Shaping an antibody Fv against a Mesorhizobium DUF982 protein

A surface that mixes acidic, basic and hydrophobic side chains poses an awkward problem: a binder has to cover the greasy parts without leaving nearby charges cut off from water and unpaired. The target here, a DUF982 domain-containing protein from Mesorhizobium, presents such a site across its helices and loops.

Target sequence: MNDVWFSEPVVIDFEPSGHRKVSSCFEAVECLDLRWPRRARDRAWRSASRVCRDALDGLRSPTEARKTLRKAAKAAGLLA

Starting antibody Fv: VH: QVHLQQSGAELMKPGASVKISCKATGYDVDEHGTEWVKQRPGHGLEWLGEIDPWIDLLHYNEKFKGKATFTTDTSSNTAYMQLSSLTSEDSAVYYCSRFDPERLQFYWGQGTSVTVSS VL: DIVMTQATPSIPVTPGESVSISCRSNKSLLLNKDLSSLYWFLQRPGQSPRLLIFRASDRASGVPDRFSGSGSGTAFTLRISRVEAADVGIYFCLQKLEYPFTFGAGTKLELK

Predicted structure:
Amino acid sequence: MNDVWFSEPVVIDFEPSGHRKVSSCFEAVECLDLRWPRRARDRAWRSASRVCRDALDGLRSPTEARKTLRKAAKAAGLLA
Amino acid sequence: QVHLQQSGAELMKPGASVKISCKATGYDVDEHGTEWVKQRPGHGLEWLGEIDPWIDLLHYNEKFKGKATFTTDTSSNTAYMQLSSLTSEDSAVYYCSRFDPERLQFYWGQGTSVTVSS
Amino acid sequence: DIVMTQATPSIPVTPGESVSISCRSNKSLLLNKDLSSLYWFLQRPGQSPRLLIFRASDRASGVPDRFSGSGSGTAFTLRISRVEAADVGIYFCLQKLEYPFTFGAGTKLELK
């Protein structure tokens, strides 16, 4: 799958792993699927997952995807 | 099956406000986004912005920030755009539209003509 | 803002001819090596716009295969083979890479 890049990264703090600089929709989906705390998998997390996947398919802008990822990280208390 | 029905033409005085409705059938406005577009002869098409309550997204084209306000009403399944402080520059046809990535379709309302008299 | 340019405002055609309509952007619309965030619409007289092409080259449902999109990055072409009278209208491109999303000024296809 070809990646889709953000204009600027989202820096997310995953305890205990430390900070991760998320620069693309693929990395975002990877973080949302594999790293996101189960306690924080709420509506914002589902929205970010959907929008980032749609962006990978060329059906949403990476700007929209970055916005939803950042909002999900903020709601989860993970935004660095 | 998906249909966007807009409110009728509006004749307005300068300085007034107008609210254009866009009633959706075949999907829920709270679960999908709505985009707004302005069309003037000689000025082409201008994207005004979008609202998508499902993903908590609201974005205005900076050119129209303060001019246009987007809302949705779940009970009537209707998206709204309000234009404030109307001038002759606001005389145009306004469309609501929605791109559906699951159906790979772009749906448009029929347009609402706003005429601002001098 | 990303500026979308359709250099030709009007193209006269005879039914049965093929025609190409160009759209250029002042910034690359590449999402990745394979995809560009470029849409083509037709607005027939008195009607709302209708989607023809998304992702630069993918035909929307119900669009005849005589419509084809090509190009990548900053330069895009809509080709219409065997033009019909019903193809008369204004064709415009749209980018949805970054805010604000922007349209080209349109190219009117009209009968000679």
């Amino acid at each position: 799958m070809n990646d889709v890049w953000f204009s600027e990264p989202v820096v997310i703090d995953f305890e205990p792993s430390g900070h991760r600089k998320v620069s693309s929709c693929f990395e975002a989906v990877e973080c949302l699927d594999l790293r996101w705390p189960r306690r924080a998998r709420d509506r914002a997390w589902r929205s970010a997952s959907r929008v980032c996947r749609d962006a990978l398919d060329g059906l949403r802008s990476p700007t929209e995807a970055r916005k939803t990822l950042r909002k999900a990280a903020k709601a989860a208390g993970l935004l660095a | 099956q998906v249909h966007l029905q807009q409110s009728g033409a509006e004749l307005m005085k300068p300085g007034a406000s107008v609210k254009i409705s866009c009633k959706a059938t075949g999907y829920d406005v709270d679960e999908h986004g709505t985009e707004w577009v302005k069309q003037r002869p000689g000025h082409g098409l201008e994207w005004l912005g979008e609202i998508d309550p499902w993903i908590d997204l609201l974005h205005y084209n900076e050119k129209f920030k303060g001019k246009a306000t987007f809302t949705t009403d779940t009970s009537s399944n209707t998206a709204y755009m309000q234009l404030s402080s109307l001038t002759s520059e606001d005389s145009a046809v306004y469309y609501c539209s929605r791109f559906d990535p699951e159906r790979l379709q772009f749906y448009w309302g029929q347009g609402t003509s706003v005429t601002v008299s001098s | 803002d990303i500026v979308m340019t359709q250099a030709t405002p009007s193209i006269p055609v005879t039914p049965g001819e093929s025609v190409s309509i160009s759209c250029r952007s002042n910034k690359s619309l590449l999402l990745n090596k394979d995809l560009s965030s470029l849409y083509w619409f037709l607005q027939r007289p008195g009607q709302s716009p209708r989607l023809l092409i998304f992702r630069a080259s993918d035909r929307a449902s119900g669009v005849p295969d005589r419509f084809s999109g090509s190009g990548s990055g900053t330069a895009f072409t809509l080709r219409i083979s065997r033009v019909e009278a019903a193809d008369v209208g204004i064709y415009f491109c749209l980018q949805k890479l970054e805010y604000p999303f922007t349209f080209g000024a349109g190219t009117k296809l009209e009968l000679k």

All the structures and binding effects described here come from computational prediction, and none has been measured. HC and LC mark the antibody's heavy and light chains, and residues are numbered sequentially along each chain, not by an antibody convention. Each candidate is built on the parent, the best design so far, and compared with it.

1. The first candidate carries LC L31A/N32F. In the parent, LC L31 rests against target V4, G58 and P62, while LC N32 touches target N2 and hydrogen-bonds to the backbone of target D3. The candidate ranks far worse and is dropped. No reliable binding pose emerges, so its contacts are unknown. Alanine may leave a gap and phenylalanine cannot supply the hydrogen bond, but the effects cannot be separated.

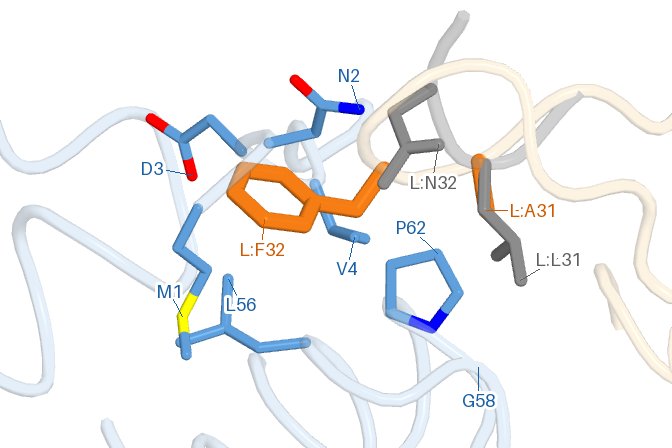
LC L31A/N32F laid onto the parent's pose near target N2, D3, V4, G58 and P62, with old side chains gray, new ones orange and target residues blue. Each close-up shows one of several predicted models, with close polar atoms joined by dashes; the text goes by what most predictions agree on, which may be fewer bonds.

2. Next, HC P101R is paired with LC L35Y. The proline, in CDR-H3, lies against target D54 and L59, and the leucine, in CDR-L1, only grazes target L56, D57 and G58. This pair scores above the parent and is carried forward. The arginine keeps the proline's contacts, hydrogen-bonds to the backbone of target L59 and lies along target R60 despite their shared charge. The tyrosine settles onto target D57 and G58. Both probably contribute by covering this loop more fully.

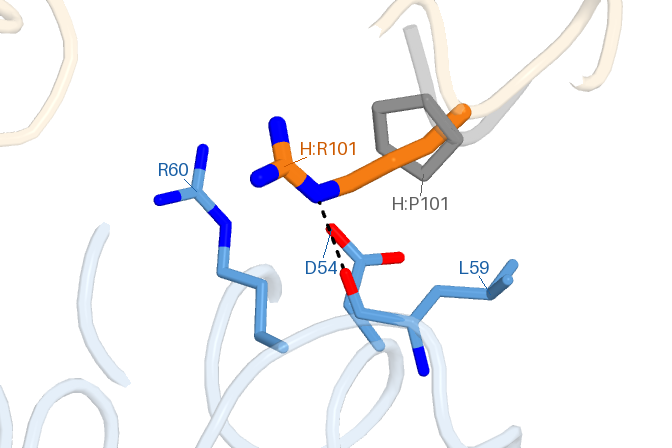
HC P101R beside target D54, L59 and R60.

3. HC R101F replaces the arginine that bonds to the backbone of target L59, and LC F101Y alters a ring resting on target S61. Together they are expected to hurt, so the parent stays. The new phenylalanine still meets target D54, L59 and R60 but offers no hydrogen bond, and the tyrosine only brushes target S61 and E64. Either loss could account for the result.

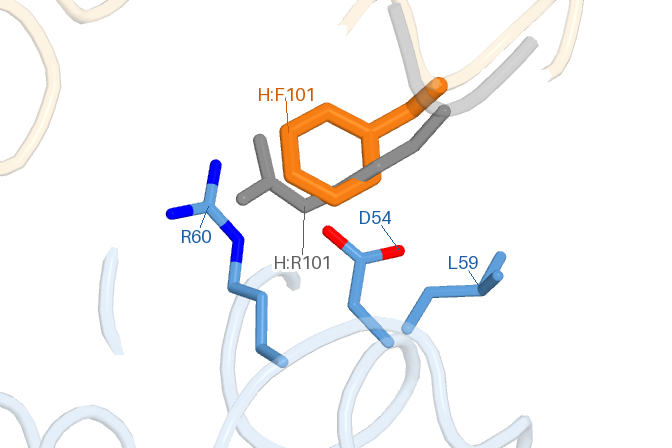
HC R101F with target D54, L59 and R60.

4. This candidate combines HC R101Y with LC Y35L, changing the arginine on target D54, L59 and R60 and the tyrosine on target D57 and G58. It scores below the parent and is set aside. HC Y101 keeps the packing without the backbone hydrogen bond, and the restored leucine again hardly reaches the loop. A looser hold on that loop is the likely cause.

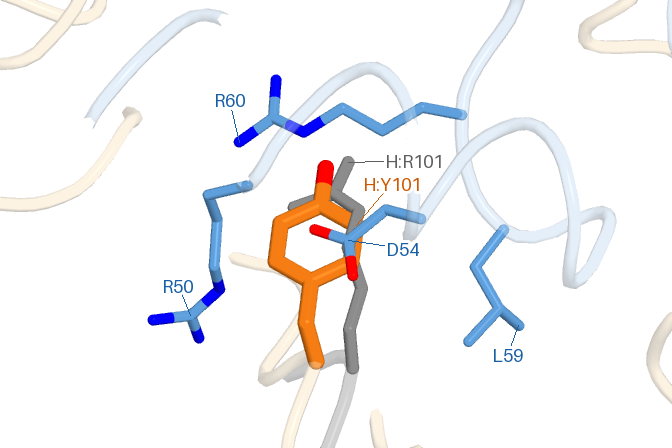
HC R101Y among target R50, D54, L59 and R60.

5. HC D52K reverses a charge that forms a salt bridge with target R60, while LC L31V shortens the leucine on target V4, G58 and P62. The result ranks far worse, leaving the parent in place. Its pose is too uncertain to read. A lysine facing an arginine would plausibly be repelled, and valine may underfill the leucine's space.

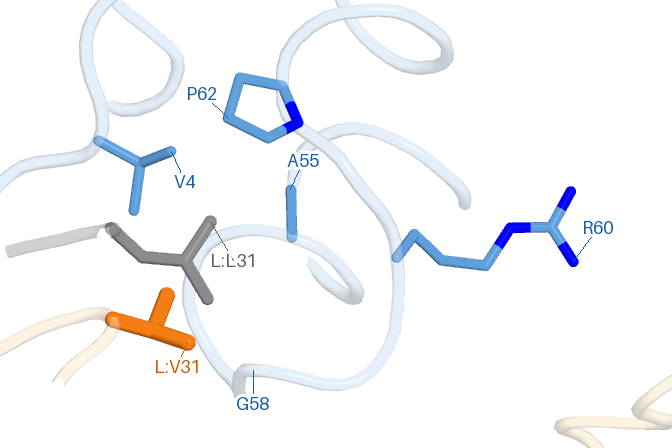
LC L31V near target V4, G58 and P62.

6. In HC F99L with LC D34T, the outgoing phenylalanine sits on target L59 and the aspartate hydrogen-bonds to target N2. The candidate ranks worse and is discarded. Leucine still reaches target L59, but threonine loses the hydrogen bond. HC R101 also leaves target L59 and R60 for the like-charged target R50, which suggests that the phenylalanine helps position it.

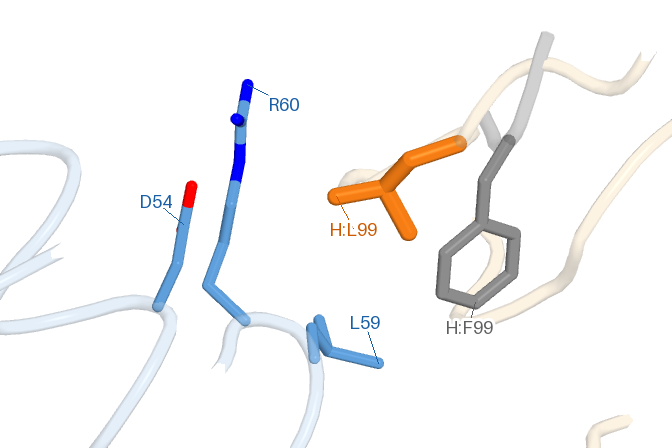
HC F99L beside target D54, L59 and R60.

7. HC E31K/D52E changes a glutamate with no stable target contact and the aspartate paired with target R60. These replacements are expected to help, and the candidate becomes the parent. HC E52 forms salt bridges with both target R50 and R60, probably thanks to its extra length, and HC K31 gains a backbone hydrogen bond with target R50. Nearby, HC W54 moves its backbone hydrogen bond from target S47 to R46. Neither replacement can be credited alone.

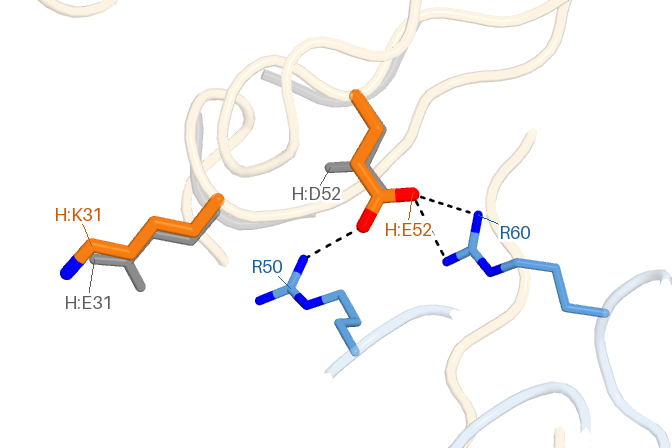
HC E31K/D52E with target R50 and R60, the old binder laid onto the new pose.

8. HC R101Y now comes with LC L97K. In the current parent, the arginine forms salt bridges with target D54 and D57 and touches target L59. The leucine contacts target P62 and has a backbone hydrogen bond with target S61. The candidate scores far below the parent, which is kept. Tyrosine lies against target D54, L59 and R60 but cannot pair charges, while lysine only skims target S61 and P62. Lost charge pairing and lost packing may well compound each other.

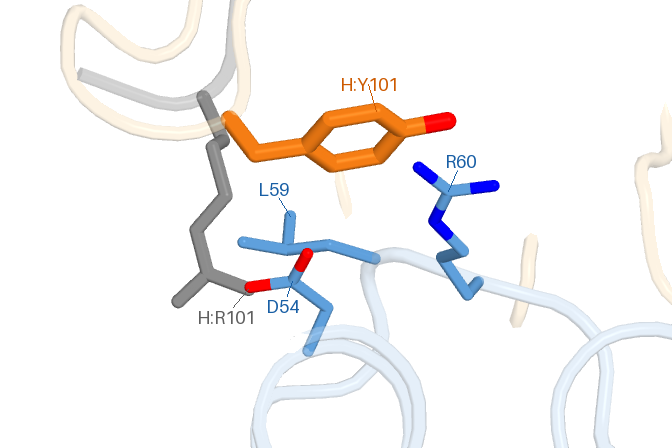
HC R101Y near target D54, L59 and R60, the old binder overlaid on the new pose.

9. LC N32I/Y35T replaces the asparagine bonded to the backbone of target D3 and the tyrosine covering target D57 and G58. This is expected to hurt greatly and is not retained. Isoleucine touches target N2 without making the bond, threonine has no lasting contact, and the pose shifts, parting HC E52 from target R50. CDR-L1 thus seems to help set the position of the whole Fv.

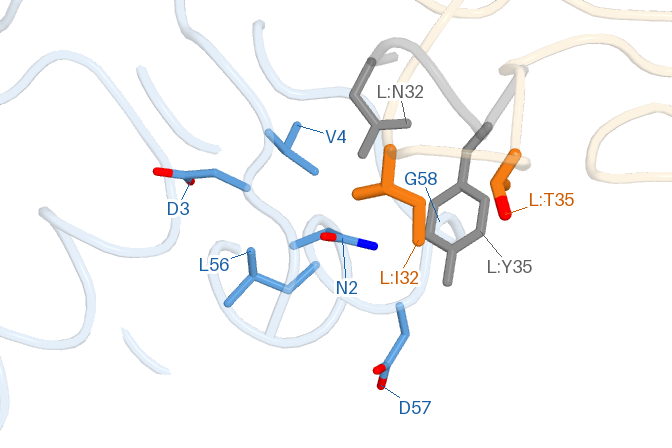
LC N32I/Y35T beside target N2, D3, D57 and G58.

10. HC E52R and LC D34S remove the glutamate bridging target R50 and R60 and the aspartate bonded to target N2. Ranking far worse, the candidate is dropped. It yields no dependable pose. As with lysine at HC position 52, repulsion by the target's arginines is a likely reason, though neither basic residue is tested alone.

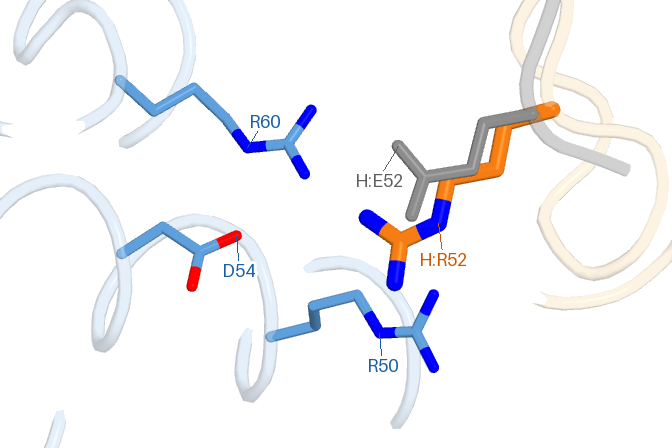
HC E52R laid onto the parent's pose near target R50, D54 and R60.

11. Here HC R101F joins LC Y35F/Y39D. The arginine pairs with target D54 and D57, LC Y35 covers target D57 and G58, and LC Y39 lightly touches target G58 and L59. The combination scores far below the parent and goes no further. LC F35 preserves the tyrosine's contacts, but HC F101 loses the salt bridges and LC D39 makes no consistent contact. The latter two replacements are therefore the likelier causes.

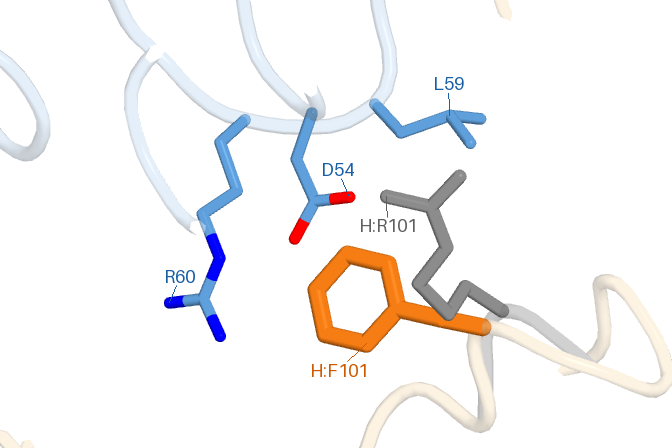
HC R101F with target D54, L59 and R60, the old binder placed on the new pose.

12. HC L58K and LC L30R/E98D all alter residues that have no persistent contact with the target. The candidate ranks better and takes over as parent. LC D98 just brushes target S61 and T63, and the new basic side chains still find no steady partner. The contacts do not explain the gain.

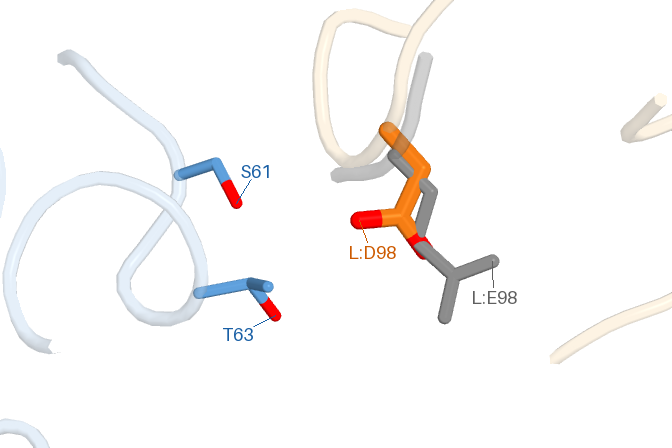
LC E98D near target S61 and T63.

13. HC K31L is tried with LC R55S. The lysine has a backbone hydrogen bond with target R50, while the arginine bonds to the backbone of target D57 and lies across target G58 and L59. The pair is expected to hurt badly, so the parent stands. Leucine scarcely meets target R50, and serine bonds to the backbone of target G58 but gives up the packing. HC E52 also loses target R50, so both chains appear to loosen their hold.

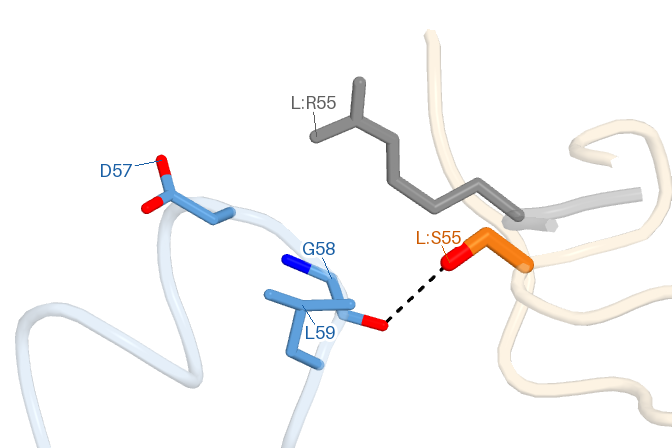
LC R55S beside target D57, G58 and L59.

14. LC D34W/L97M exchanges the aspartate bonded to target N2 and the leucine that shares a backbone hydrogen bond with target S61. It scores below the parent and is not kept. Tryptophan rests on target N2 and methionine on target P62, but those hydrogen bonds vanish, as does the salt bridge from HC E52 to target R50. The packing apparently fails to make up for the polar losses.

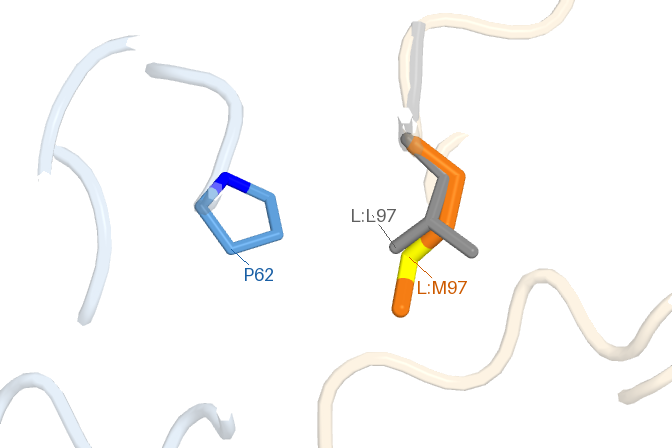
LC L97M with target P62, the old binder laid onto the new pose.

15. In HC I55S/Q105K, the outgoing isoleucine lies against target S47 and R50, with a backbone hydrogen bond to the former, and the glutamate has no stable contact. This candidate ranks better and becomes the parent. Serine hydrogen-bonds to target R50, and HC W54 regains contact with target R43. A small polar residue may suit this arginine-rich helix, although HC K105 could contribute even without a steady contact.

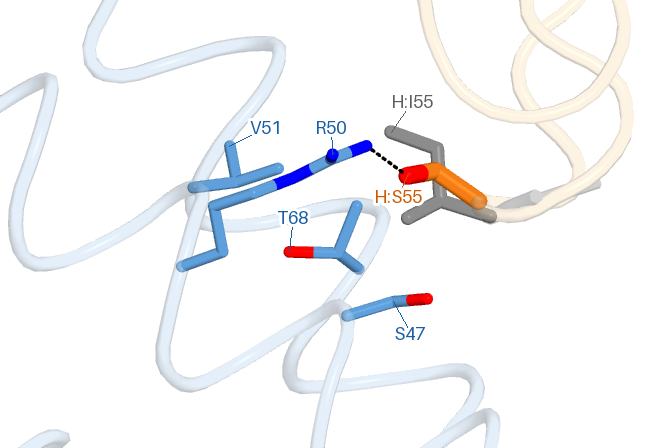
HC I55S near target S47, R50, V51 and T68, the old binder overlaid on the new pose.

Candidate 15 is the best design overall and ranks far better than the start, with a confidently predicted interface. It carries HC E31K/D52E/I55S/L58K/P101R/Q105K and LC L30R/L35Y/E98D.

Final sequence: VH: QVHLQQSGAELMKPGASVKISCKATGYDVDKHGTEWVKQRPGHGLEWLGEIEPWSDLKHYNEKFKGKATFTTDTSSNTAYMQLSSLTSEDSAVYYCSRFDRERLKFYWGQGTSVTVSS VL: DIVMTQATPSIPVTPGESVSISCRSNKSLRLNKDYSSLYWFLQRPGQSPRLLIFRASDRASGVPDRFSGSGSGTAFTLRISRVEAADVGIYFCLQKLDYPFTFGAGTKLELK

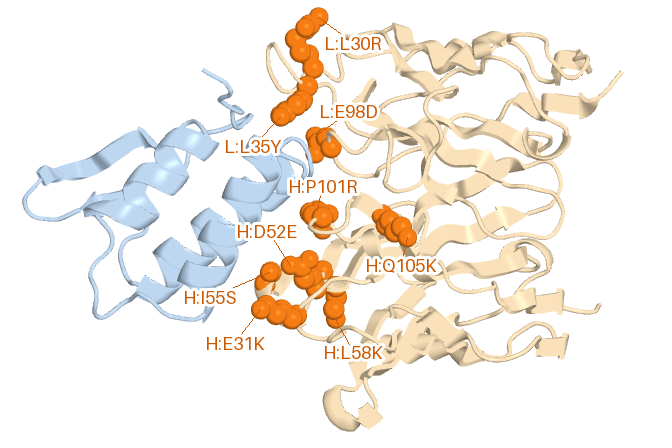
The final complex, with the target pale blue, the binder pale orange and side chains that differ from the start as orange spheres.

The predictions favor a binder that encloses the target loop around L59 and hydrogen-bonds to its backbone. HC F99, HC L104 and LC F54 supply hydrophobic cover, while HC R101 and LC R55 combine long side chains for packing with hydrogen-bond donors. Alongside, the preferred designs have a ring at LC position 35 over target D57 and G58, a full-sized leucine at LC position 31, and an asparagine at LC position 32 for the target's N-terminal backbone.

Facing the target's basic residues, the predictions favor acidic and small polar partners: HC E52 for target R50 and R60, HC D30 for target R43, HC D56 for target K71 and HC S55 for target R50, with HC W54 lying along the helix. They disfavor a positive charge at HC position 52, an aromatic in place of HC R101, smaller side chains at HC position 99 or LC positions 31, 35 and 55, and hydrophobic replacements for LC N32. Candidates that replace LC D34 or LC L97 also score lower. Because every replacement comes with at least one other, these preferences remain inferences from combinations.